The target is a Clostridium nucleotidyltransferase/DNA polymerase involved in DNA repair, or possibly one domain of it. Its binding site is almost entirely helical and mixes hydrophobic side chains with charged and polar ones.

Target sequence: MLSIREVINMNIDFKICDILEKKVMTTTGEEQEIWIKKFDIFTNRNLFKQFNLKDKLEEVENIKKEVLKIVQ

The binder is an antibody Fv, starting from: VH: EVQLVESGGGVVQPGGSLRLSCAASGFIFSYFGMHWVRQAPGKGLEWVSVIYHLRNRKYYADSVKGRFSISRDDSKNSLYLQMNSLRTEDTALYYCAKAYELYDLTSNRDYTLIDVWGQGTTVTVSS VL: QSVLTQPPSASGTPGQRVTISCSGSSSNIGSNYVNWYQQLPGTAPKLLIASNNKRASGVPDRFSGSKSGTSASLAISGLQSEDEADYYCAARDRYYPYVFGGGTKLTVL

Co-folded model of the target and the binder:
Amino acid sequence: MLSIREVINMNIDFKICDILEKKVMTTTGEEQEIWIKKFDIFTNRNLFKQFNLKDKLEEVENIKKEVLKIVQ
Amino acid sequence: EVQLVESGGGVVQPGGSLRLSCAASGFIFSYFGMHWVRQAPGKGLEWVSVIYHLRNRKYYADSVKGRFSISRDDSKNSLYLQMNSLRTEDTALYYCAKAYELYDLTSNRDYTLIDVWGQGTTVTVSS
Amino acid sequence: QSVLTQPPSASGTPGQRVTISCSGSSSNIGSNYVNWYQQLPGTAPKLLIASNNKRASGVPDRFSGSKSGTSASLAISGLQSEDEADYYCAARDRYYPYVFGGGTKLTVL
């Protein structure tokens, strides 16, 4: 059974995924390629946790911070 | 739990057609690349095709290009392989496979990892 | 005719260490991570090693992977009878989204 904090964090992650997907769908060219790369890094976060890939987990956190600034 | 269940295999004559399906569950289907991989009896694994997430880019092995068509329906969590102009050498167990598709920003390289496979559906092409 | 070359067979006795090579090129192993799959008789393949040397969940630490240049190696120490299986290397390729080695049948004598 998930805790309240765990449910809140899952909801934030789903919103970040939605924003990243919208950025991919509303951009073109080189900008779109960058957003696709960020989308893929963020959606692979559970793989990075499974293998304890610290550099990739840092990239995930940086993307999360960037996206949260967009929605302010 | 991630599950992939293939269906639609069968026995057909050369020149015939089959449509394979793969029902996916336990993950957000639209976030991942989906692959078909086949294995002829007594032989090794042969990559067949991929359809990527987002822009639905598609790629095929040279051995099937022009005859096979991969597609996905994200609303049904389903992957498909339309196989036309079948040949005896297409006889194989066909696996559906889920892949992480990752771009490594540090190295500027693409990475693909098939992590989950279905149990396969058998296609037999014989006279 | 596989893009990645593996020996067709390997063998060892229980307790021994066995290695399985995988030879590629700059267009695949030289530029990309290598993954390894185990296929037990009559079953679908399963992920064994990801990203050159990262064991998948539930894989014993006697399995290890490495990569050097355009070649990769899977090592199995403390060989056990249940390790008898087919082993495949795989990688992304510059021209093809994914390629497999020809497979190595490991026999435990």
């Amino acid at each position: 059974m998930l805790s309240i904090r765990e449910v809140i964090n899952m909801n934030i992650d789903f919103k970040i995924c939605d924003i990243l997907e919208k950025k991919v769908m509303t951009t073109t060219g080189e900008e779109q390629e960058i957003w696709i790369k960020k989308f893929d890094i963020f959606t692979n976060r559970n793989l990075f946790k499974q293998f304890n890939l610290k550099d990739k987990l840092e990239e995930v956190e940086n993307i999360k911070k960037e996206v949260l600034k967009i929605v302010q | 739990e991630v599950q992939l269940v293939e269906s639609g295999g069968g026995v057909v004559q050369p020149g015939g057609s089959l449509r394979l399906s793969c029902a996916a569950s336990g993950f957000i289907f639209s976030y991942f690349g989906m692959h078909w991989v086949r294995q002829a009896p007594g032989k090794g694994l042969e990559w067949v095709s991929v359809i990527y997430h987002l822009r639905n880019r598609k790629y095929y092995a040279d051995s099937v290009k022009g005859r096979f068509s991969i597609s996905r329906d994200d609303s049904k969590n389903s992957l498909y392989l339309q196989m036309n102009s079948l040949r005896t050498e297409d006889t194989a167990l066909y696996y559906c496979a889920k892949a992480y598709e990752l771009y490594d920003l540090t190295s500027n390289r693409d990475y693909t990892l098939i992590d989950v496979w279905g149990q396969g559906t058998t296609v037999t092409v014989s006279s | 005719q596989s893009v990645l070359t593996q020996p067709p067979s390997a063998s060892g006795t229980p307790g021994q260490r066995v290695t399985i090579s995988c030879s590629g090129s700059s267009s695949n192993i030289g530029s990309n991570y290598v993954n390894w799959y185990q296929q037990l008789p009559g079953t679908a393949p399963k992920l064994l090693i990801a990203s050159n040397n990262k064991r998948a969940s539930g894989v014993p630490d006697r399995f290890s992977g490495s990569k050097s240049g355009t070649s990769a190696s899977l090592a199995i120490s403390g060989l056990q009878s249940e390790d008898e299986a087919d082993y495949y290397c795989a990688a992304r390729d510059r021209y093809y989204p994914y390629v497999f080695g020809g497979g190595t049948k490991l026999t435990v004598l």

Residues are numbered sequentially along each chain, not by an antibody scheme. All structures and binding effects here are computed predictions, not experimental measurements. Each design is made from, and compared with, the best so far, called the incumbent.

## Design 1: heavy-chain 31

Heavy-chain Tyr31→Ile is disfavored by the calculation. In the incumbent, this CDR-H1 tyrosine lies against target Cys17, Phe39 and Thr43. The variant cannot be placed reliably, so its contacts are unknown, but a short, branched side chain probably cannot cover the surface that the ring does.

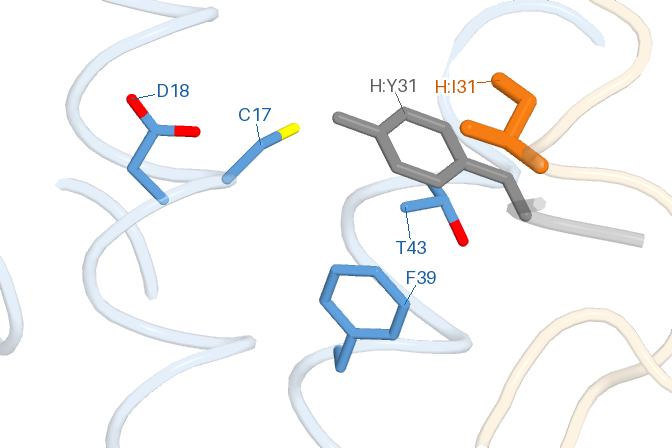
Heavy-chain Tyr31→Ile, with the old side chain in gray, the new one in orange, and target Cys17, Asp18, Phe39 and Thr43 in blue. These views use one predicted model apiece and draw its polar contacts as dashes; the text goes by what most predictions agree on, which may be fewer bonds.

## Design 2: heavy-chain 55

With heavy-chain Arg55→Ser, predicted binding is reduced. The CDR-H2 arginine forms a salt bridge with target Glu33, hydrogen-bonds to Gln32, and rests against Gln32 and Ile36. No dependable complex emerges for serine, which has neither the charge nor the reach that these interactions appear to need.

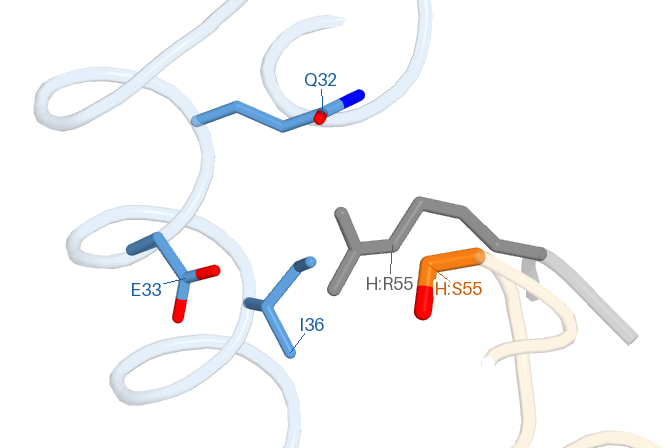
Heavy-chain Arg55→Ser beside target Gln32, Glu33 and Ile36.

## Design 3: light-chain 50

Light-chain Ala50→Tyr is predicted to be harmful. Although a framework residue, the alanine sits directly against target Phe51. A second aromatic ring might seem a natural partner, yet the variant's placement is uncertain. One plausible reading is that this spot has room only for something small.

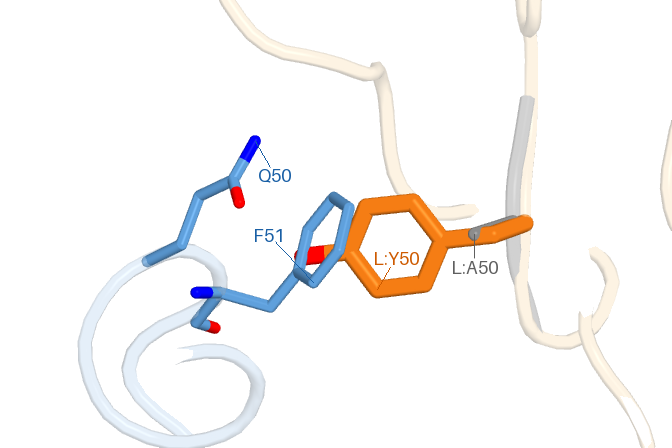
Light-chain Ala50→Tyr near target Gln50 and Phe51, with the variant laid onto the incumbent's pose.

## Design 4: heavy-chain 53

Heavy-chain His53→Asp is inferior by the score. The CDR-H2 histidine both contacts target Phe39 and hydrogen-bonds to Asp40. The model offers no trustworthy arrangement for aspartate, which would remove the ring and presumably put a negative charge beside the target's own carboxylate.

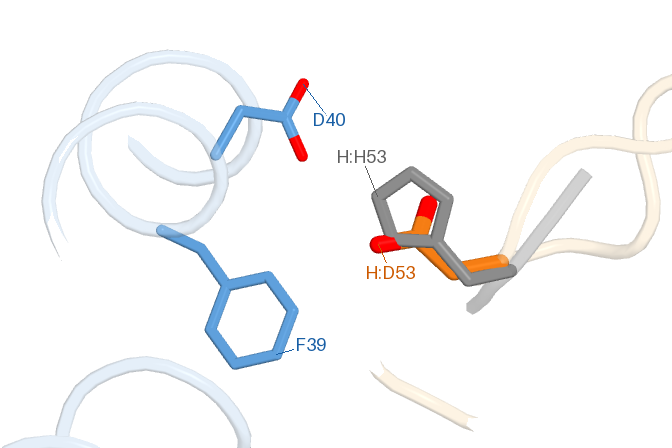
Heavy-chain His53→Asp with target Phe39 and Asp40.

## Design 5: heavy-chain 100

Heavy-chain Tyr100→Trp makes the antibody less likely to bind, by the model. The CDR-H3 tyrosine lies across target Asn44 and Leu47, whereas the tryptophan variant has no well-defined position on the target. Aromatic character alone seems insufficient, perhaps because the fused rings have an unsuitable shape.

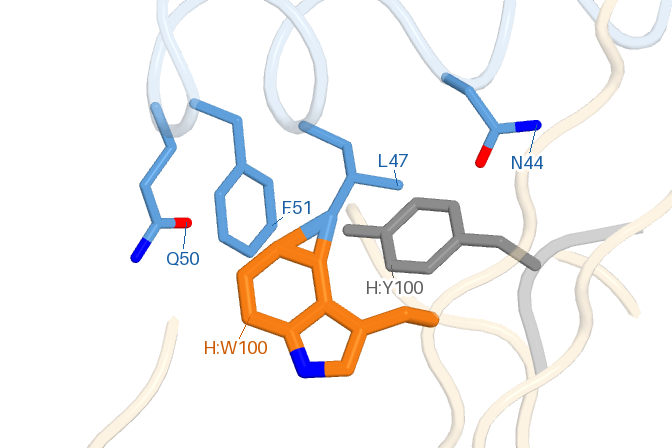
Heavy-chain Tyr100→Trp among target Asn44, Leu47, Gln50 and Phe51.

## Design 6: heavy-chain 104

After heavy-chain Asp104→Ser, predicted binding is essentially unchanged. The CDR-H3 aspartate touches target Lys56 and forms a salt bridge with it, but also lies near the like charge of Glu59. Serine makes no lasting contact, so the lost attraction and the relieved repulsion may cancel. The incumbent keeps its aspartate.

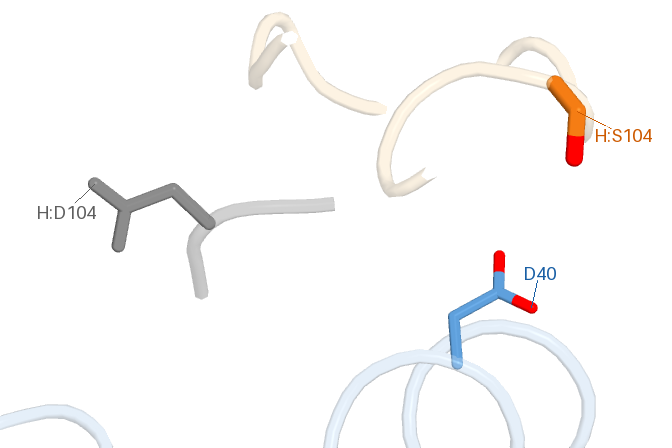
Heavy-chain Asp104→Ser near target Asp40, with the incumbent laid onto the new pose.

## Design 7: heavy-chain 113

The calculation disfavors heavy-chain Leu113→Tyr. This CDR-H3 leucine makes a hydrophobic contact with target Leu47. The longer, more rigid tyrosine may not fit the same space, though its modelled complex is too uncertain to show that.

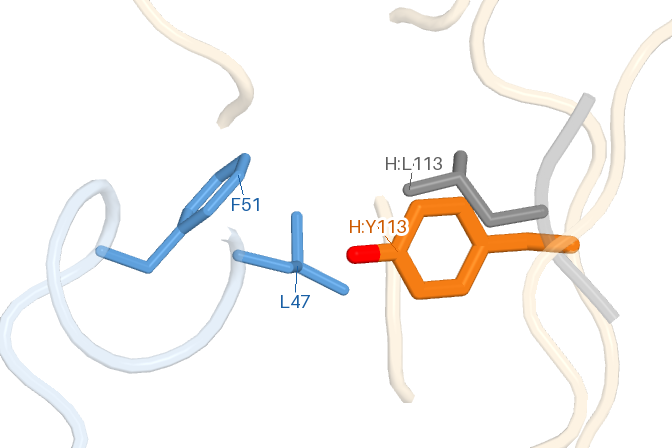
Heavy-chain Leu113→Tyr next to target Leu47 and Phe51.

## Design 8: heavy-chain 113

Heavy-chain Leu113→Ile also reduces predicted binding. Isoleucine matches leucine in size and hydrophobicity, yet the variant cannot be reliably positioned to check the contact with target Leu47. Together with the tyrosine result, this suggests that leucine's particular shape matters.

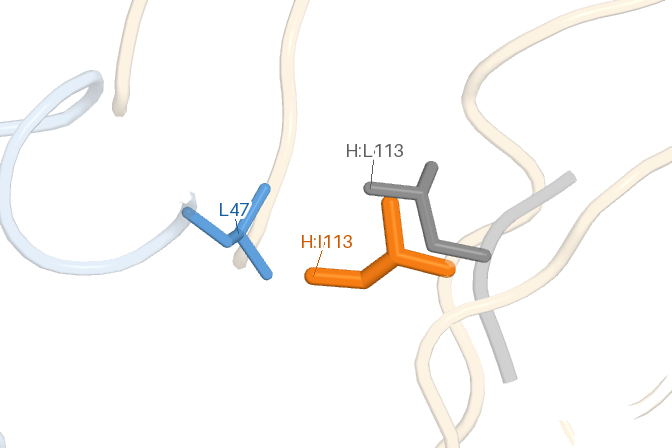
Heavy-chain Leu113→Ile next to target Leu47.

## Design 9: heavy-chain 103

Heavy-chain Tyr103→Gln is favored by the calculation and becomes the incumbent. The CDR-H3 tyrosine lies against target Lys37 and hydrogen-bonds to it, while glutamine only grazes that lysine. These contacts do not explain the gain. A slimmer, flexible polar side chain may simply be easier to accommodate here.

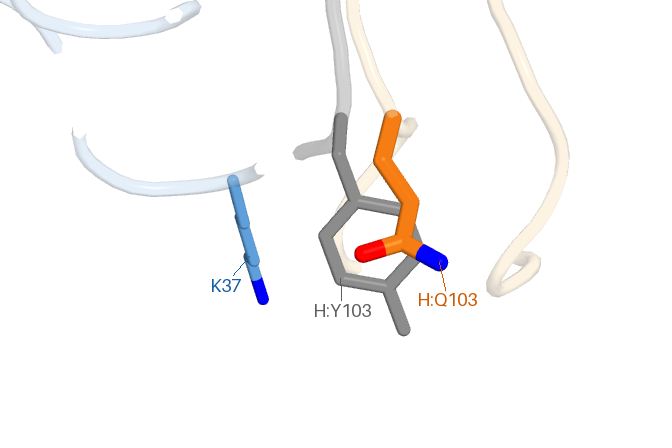
Heavy-chain Tyr103→Gln beside target Lys37.

## Design 10: heavy-chain 53

Heavy-chain His53→Asn is predicted to be very harmful. Histidine pairs with target Phe39 and Asp40, and no credible complex is found with asparagine. Since this replacement is neutral, charge repulsion cannot account for both results at the position. Aspartate and asparagine both lack the ring, which likely supplies packing and hydrogen-bond geometry together.

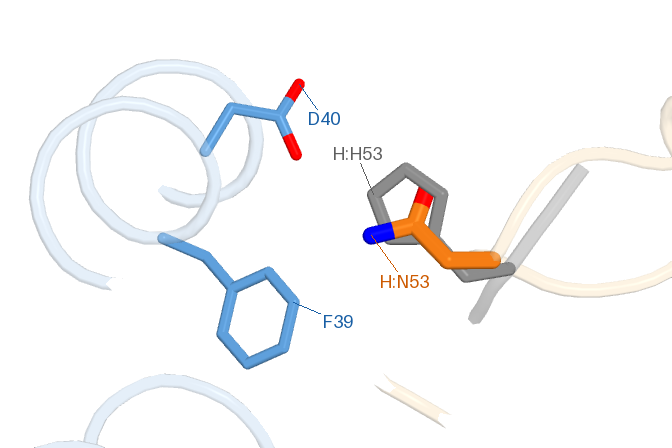
Heavy-chain His53→Asn with target Phe39 and Asp40.

## Design 11: heavy-chain 55

Heavy-chain Arg55→Ser, now in the heavy-chain Gln103 background, is again inferior by the score. Serine holds no consistent contact, giving up arginine's links to target Gln32, Glu33 and Ile36. Heavy-chain Leu54 also loses touch with target Met25. A contact gained between heavy-chain Leu102 and target Ile41 apparently does not compensate.

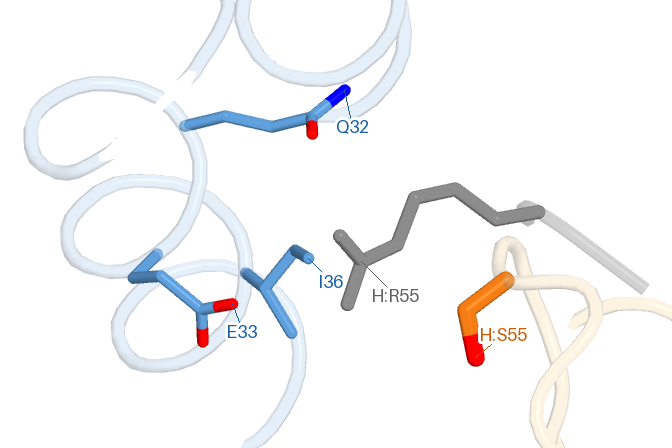
Heavy-chain Arg55→Ser with target Gln32, Glu33 and Ile36.

## Design 12: heavy-chain 100

With heavy-chain Tyr100→Met, the model finds binding less likely. Methionine meets target Asn44 and Leu47 just as tyrosine does, so the contact partners alone give no reason. With tryptophan also disfavored, the size and flat face of the tyrosine ring may fit best.

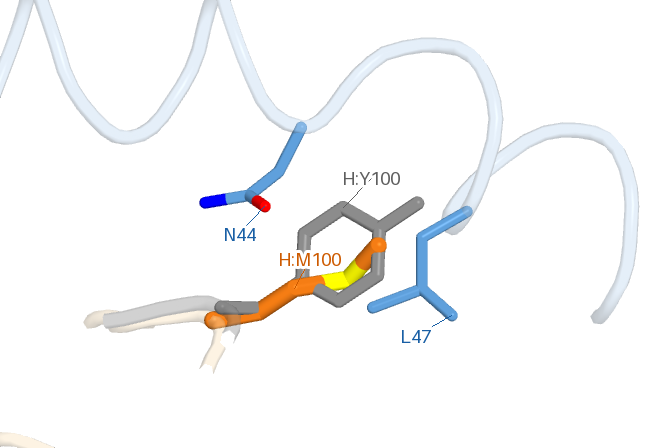
Heavy-chain Tyr100→Met against target Asn44 and Leu47.

## Design 13: heavy-chain 101

Heavy-chain Glu101→Ile improves predicted binding and is carried forward. Both residues hydrogen-bond to target Asn44 through the CDR-H3 backbone. The difference appears at heavy-chain Gln103, which now hydrogen-bonds to target Asp40 and settles against Asp40 and Ile41. Removing a negative charge near that aspartate, or restricting the loop with a branched residue, may let it sit closer.

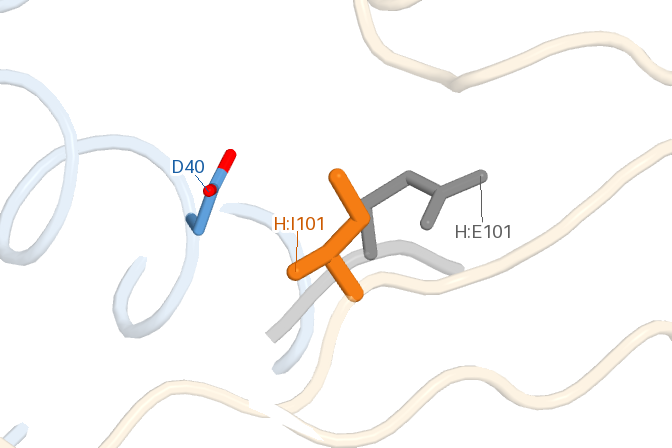
Heavy-chain Glu101→Ile near target Asp40.

## Design 14: heavy-chain 103

Heavy-chain Gln103→Tyr, a return to the starting residue, is strongly disfavored by the calculation. Tyrosine retains the packing against target Lys37, Asp40 and Ile41 and the backbone hydrogen bond to Lys56, but lacks glutamine's hydrogen bond to Asp40.

Heavy-chain Leu105 also parts from target Glu59, and heavy-chain Ser107 loses its backbone hydrogen bond to target Lys37, although light-chain Lys54 gains contact with target Leu53. The bulkier ring probably disturbs how the surrounding loop sits. Glutamine stays.

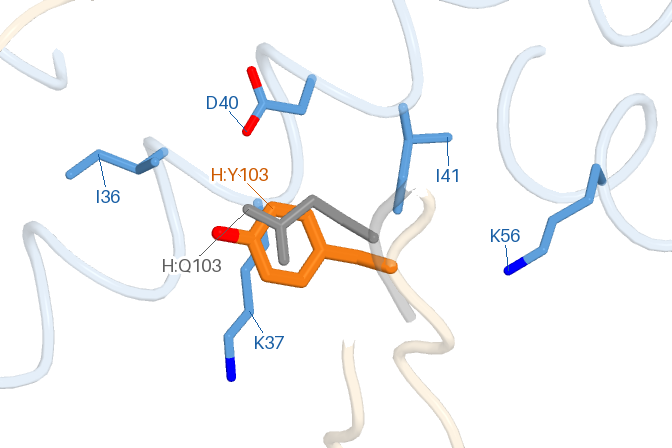
Heavy-chain Gln103→Tyr among target Ile36, Lys37, Asp40, Ile41 and Lys56.

## Design 15: light-chain 57

Light-chain Ser57→His is far inferior by the score. Either residue at this CDR-L2 position only brushes target Gln50. Elsewhere, heavy-chain Arg55 loses its contact with target Ile36, which could reflect a shift of the whole binder, but the size of the penalty remains unexplained.

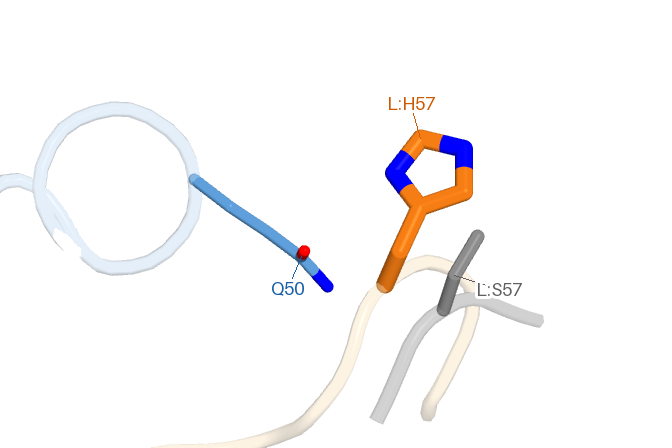
Light-chain Ser57→His beside target Gln50.

## Design 16: heavy-chain 54

Heavy-chain Leu54→Val sharply reduces predicted binding. The CDR-H2 leucine reaches into a hydrophobic patch formed by target Val24, Met25, Ile36 and Phe39. The model cannot settle on a complex with valine, which is also nonpolar but probably too short to fill the patch.

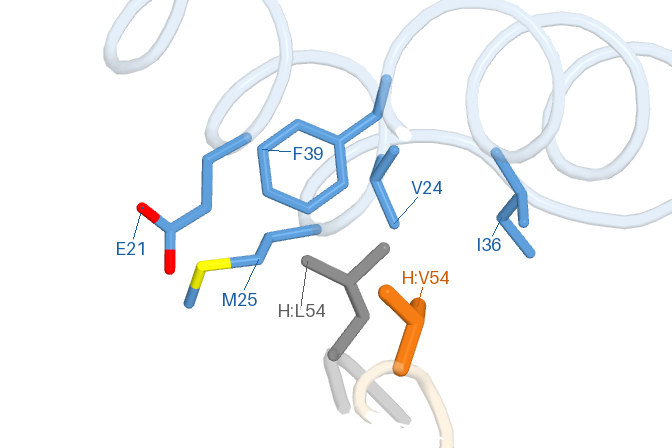
Heavy-chain Leu54→Val with target Glu21, Val24, Met25, Ile36 and Phe39.

## Design 17: heavy-chain 111

Heavy-chain Tyr111→Asp is predicted to be helpful and joins the incumbent. Neither residue at this CDR-H3 position maintains contact with the target, so the interface offers no direct explanation. An effect on loop conformation or longer-range electrostatics is possible.

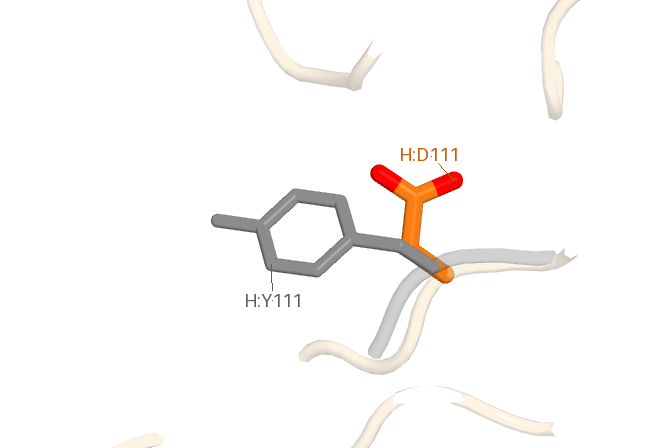
Heavy-chain Tyr111→Asp, with no target residue near enough to be drawn.

## Design 18: heavy-chain 54

Heavy-chain Leu54→Arg leaves the antibody much less likely to bind, by the model. Leucine nestles among target Val24, Met25, Ile36 and Phe39, while the arginine variant has no reliable placement. Arginine has the length that valine lacks, but burying its charge would presumably be costly. The patch seems to need both reach and hydrophobicity.

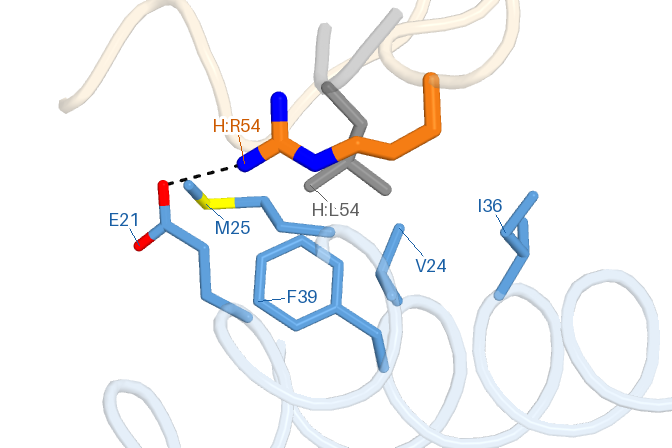
Heavy-chain Leu54→Arg with target Glu21, Val24, Met25, Ile36 and Phe39.

## The overall best and what the target wants

The best is design 17, which carries heavy-chain Glu101→Ile + Tyr103→Gln + Tyr111→Asp. It is far superior to the start by the score, and its interface is predicted with confidence.

Final sequence: VH: EVQLVESGGGVVQPGGSLRLSCAASGFIFSYFGMHWVRQAPGKGLEWVSVIYHLRNRKYYADSVKGRFSISRDDSKNSLYLQMNSLRTEDTALYYCAKAYILQDLTSNRDDTLIDVWGQGTTVTVSS VL: QSVLTQPPSASGTPGQRVTISCSGSSSNIGSNYVNWYQQLPGTAPKLLIASNNKRASGVPDRFSGSKSGTSASLAISGLQSEDEADYYCAARDRYYPYVFGGGTKLTVL

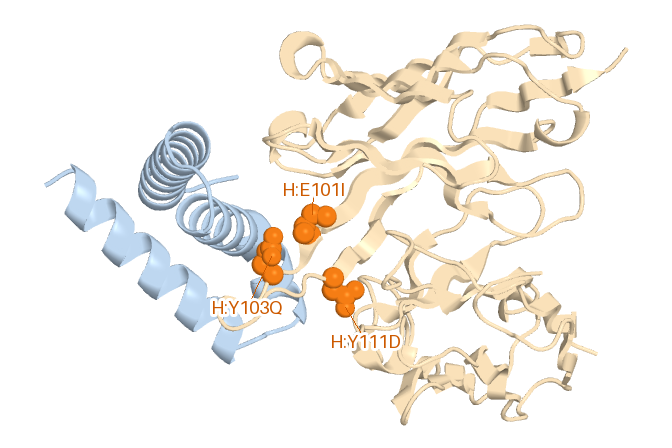
The whole final complex, with the target in pale blue, the binder in pale orange, and the side chains that differ from the start as orange spheres.

The predictions favor closely fitted side chains on the target's hydrophobic surfaces. Heavy-chain Leu54 fills the patch of target Val24, Met25, Ile36 and Phe39, with heavy-chain Tyr31 covering target Cys17, Phe39 and Thr43 alongside. Heavy-chain Tyr100 and Leu113 share target Leu47, and the small light-chain Ala50 meets target Phe51.

For polar partners, the predictions favor a long, positive heavy-chain Arg55 facing target Gln32 and Glu33, and heavy-chain His53 and Gln103 hydrogen-bonding to target Asp40. They also prefer isoleucine to glutamate at heavy-chain 101 and aspartate to tyrosine at heavy-chain 111, apparently for indirect reasons. The salt bridge from heavy-chain Asp104 looks dispensable, at least in the starting background.

The calculations argue against charge in the hydrophobic patch, acidic residues at heavy-chain 53 or 101, and bulky rings at heavy-chain 103 or light-chain 50 and 57. Even conservative replacements of the fitted residues, such as valine or isoleucine for leucine and tryptophan for tyrosine, are predicted to cost binding.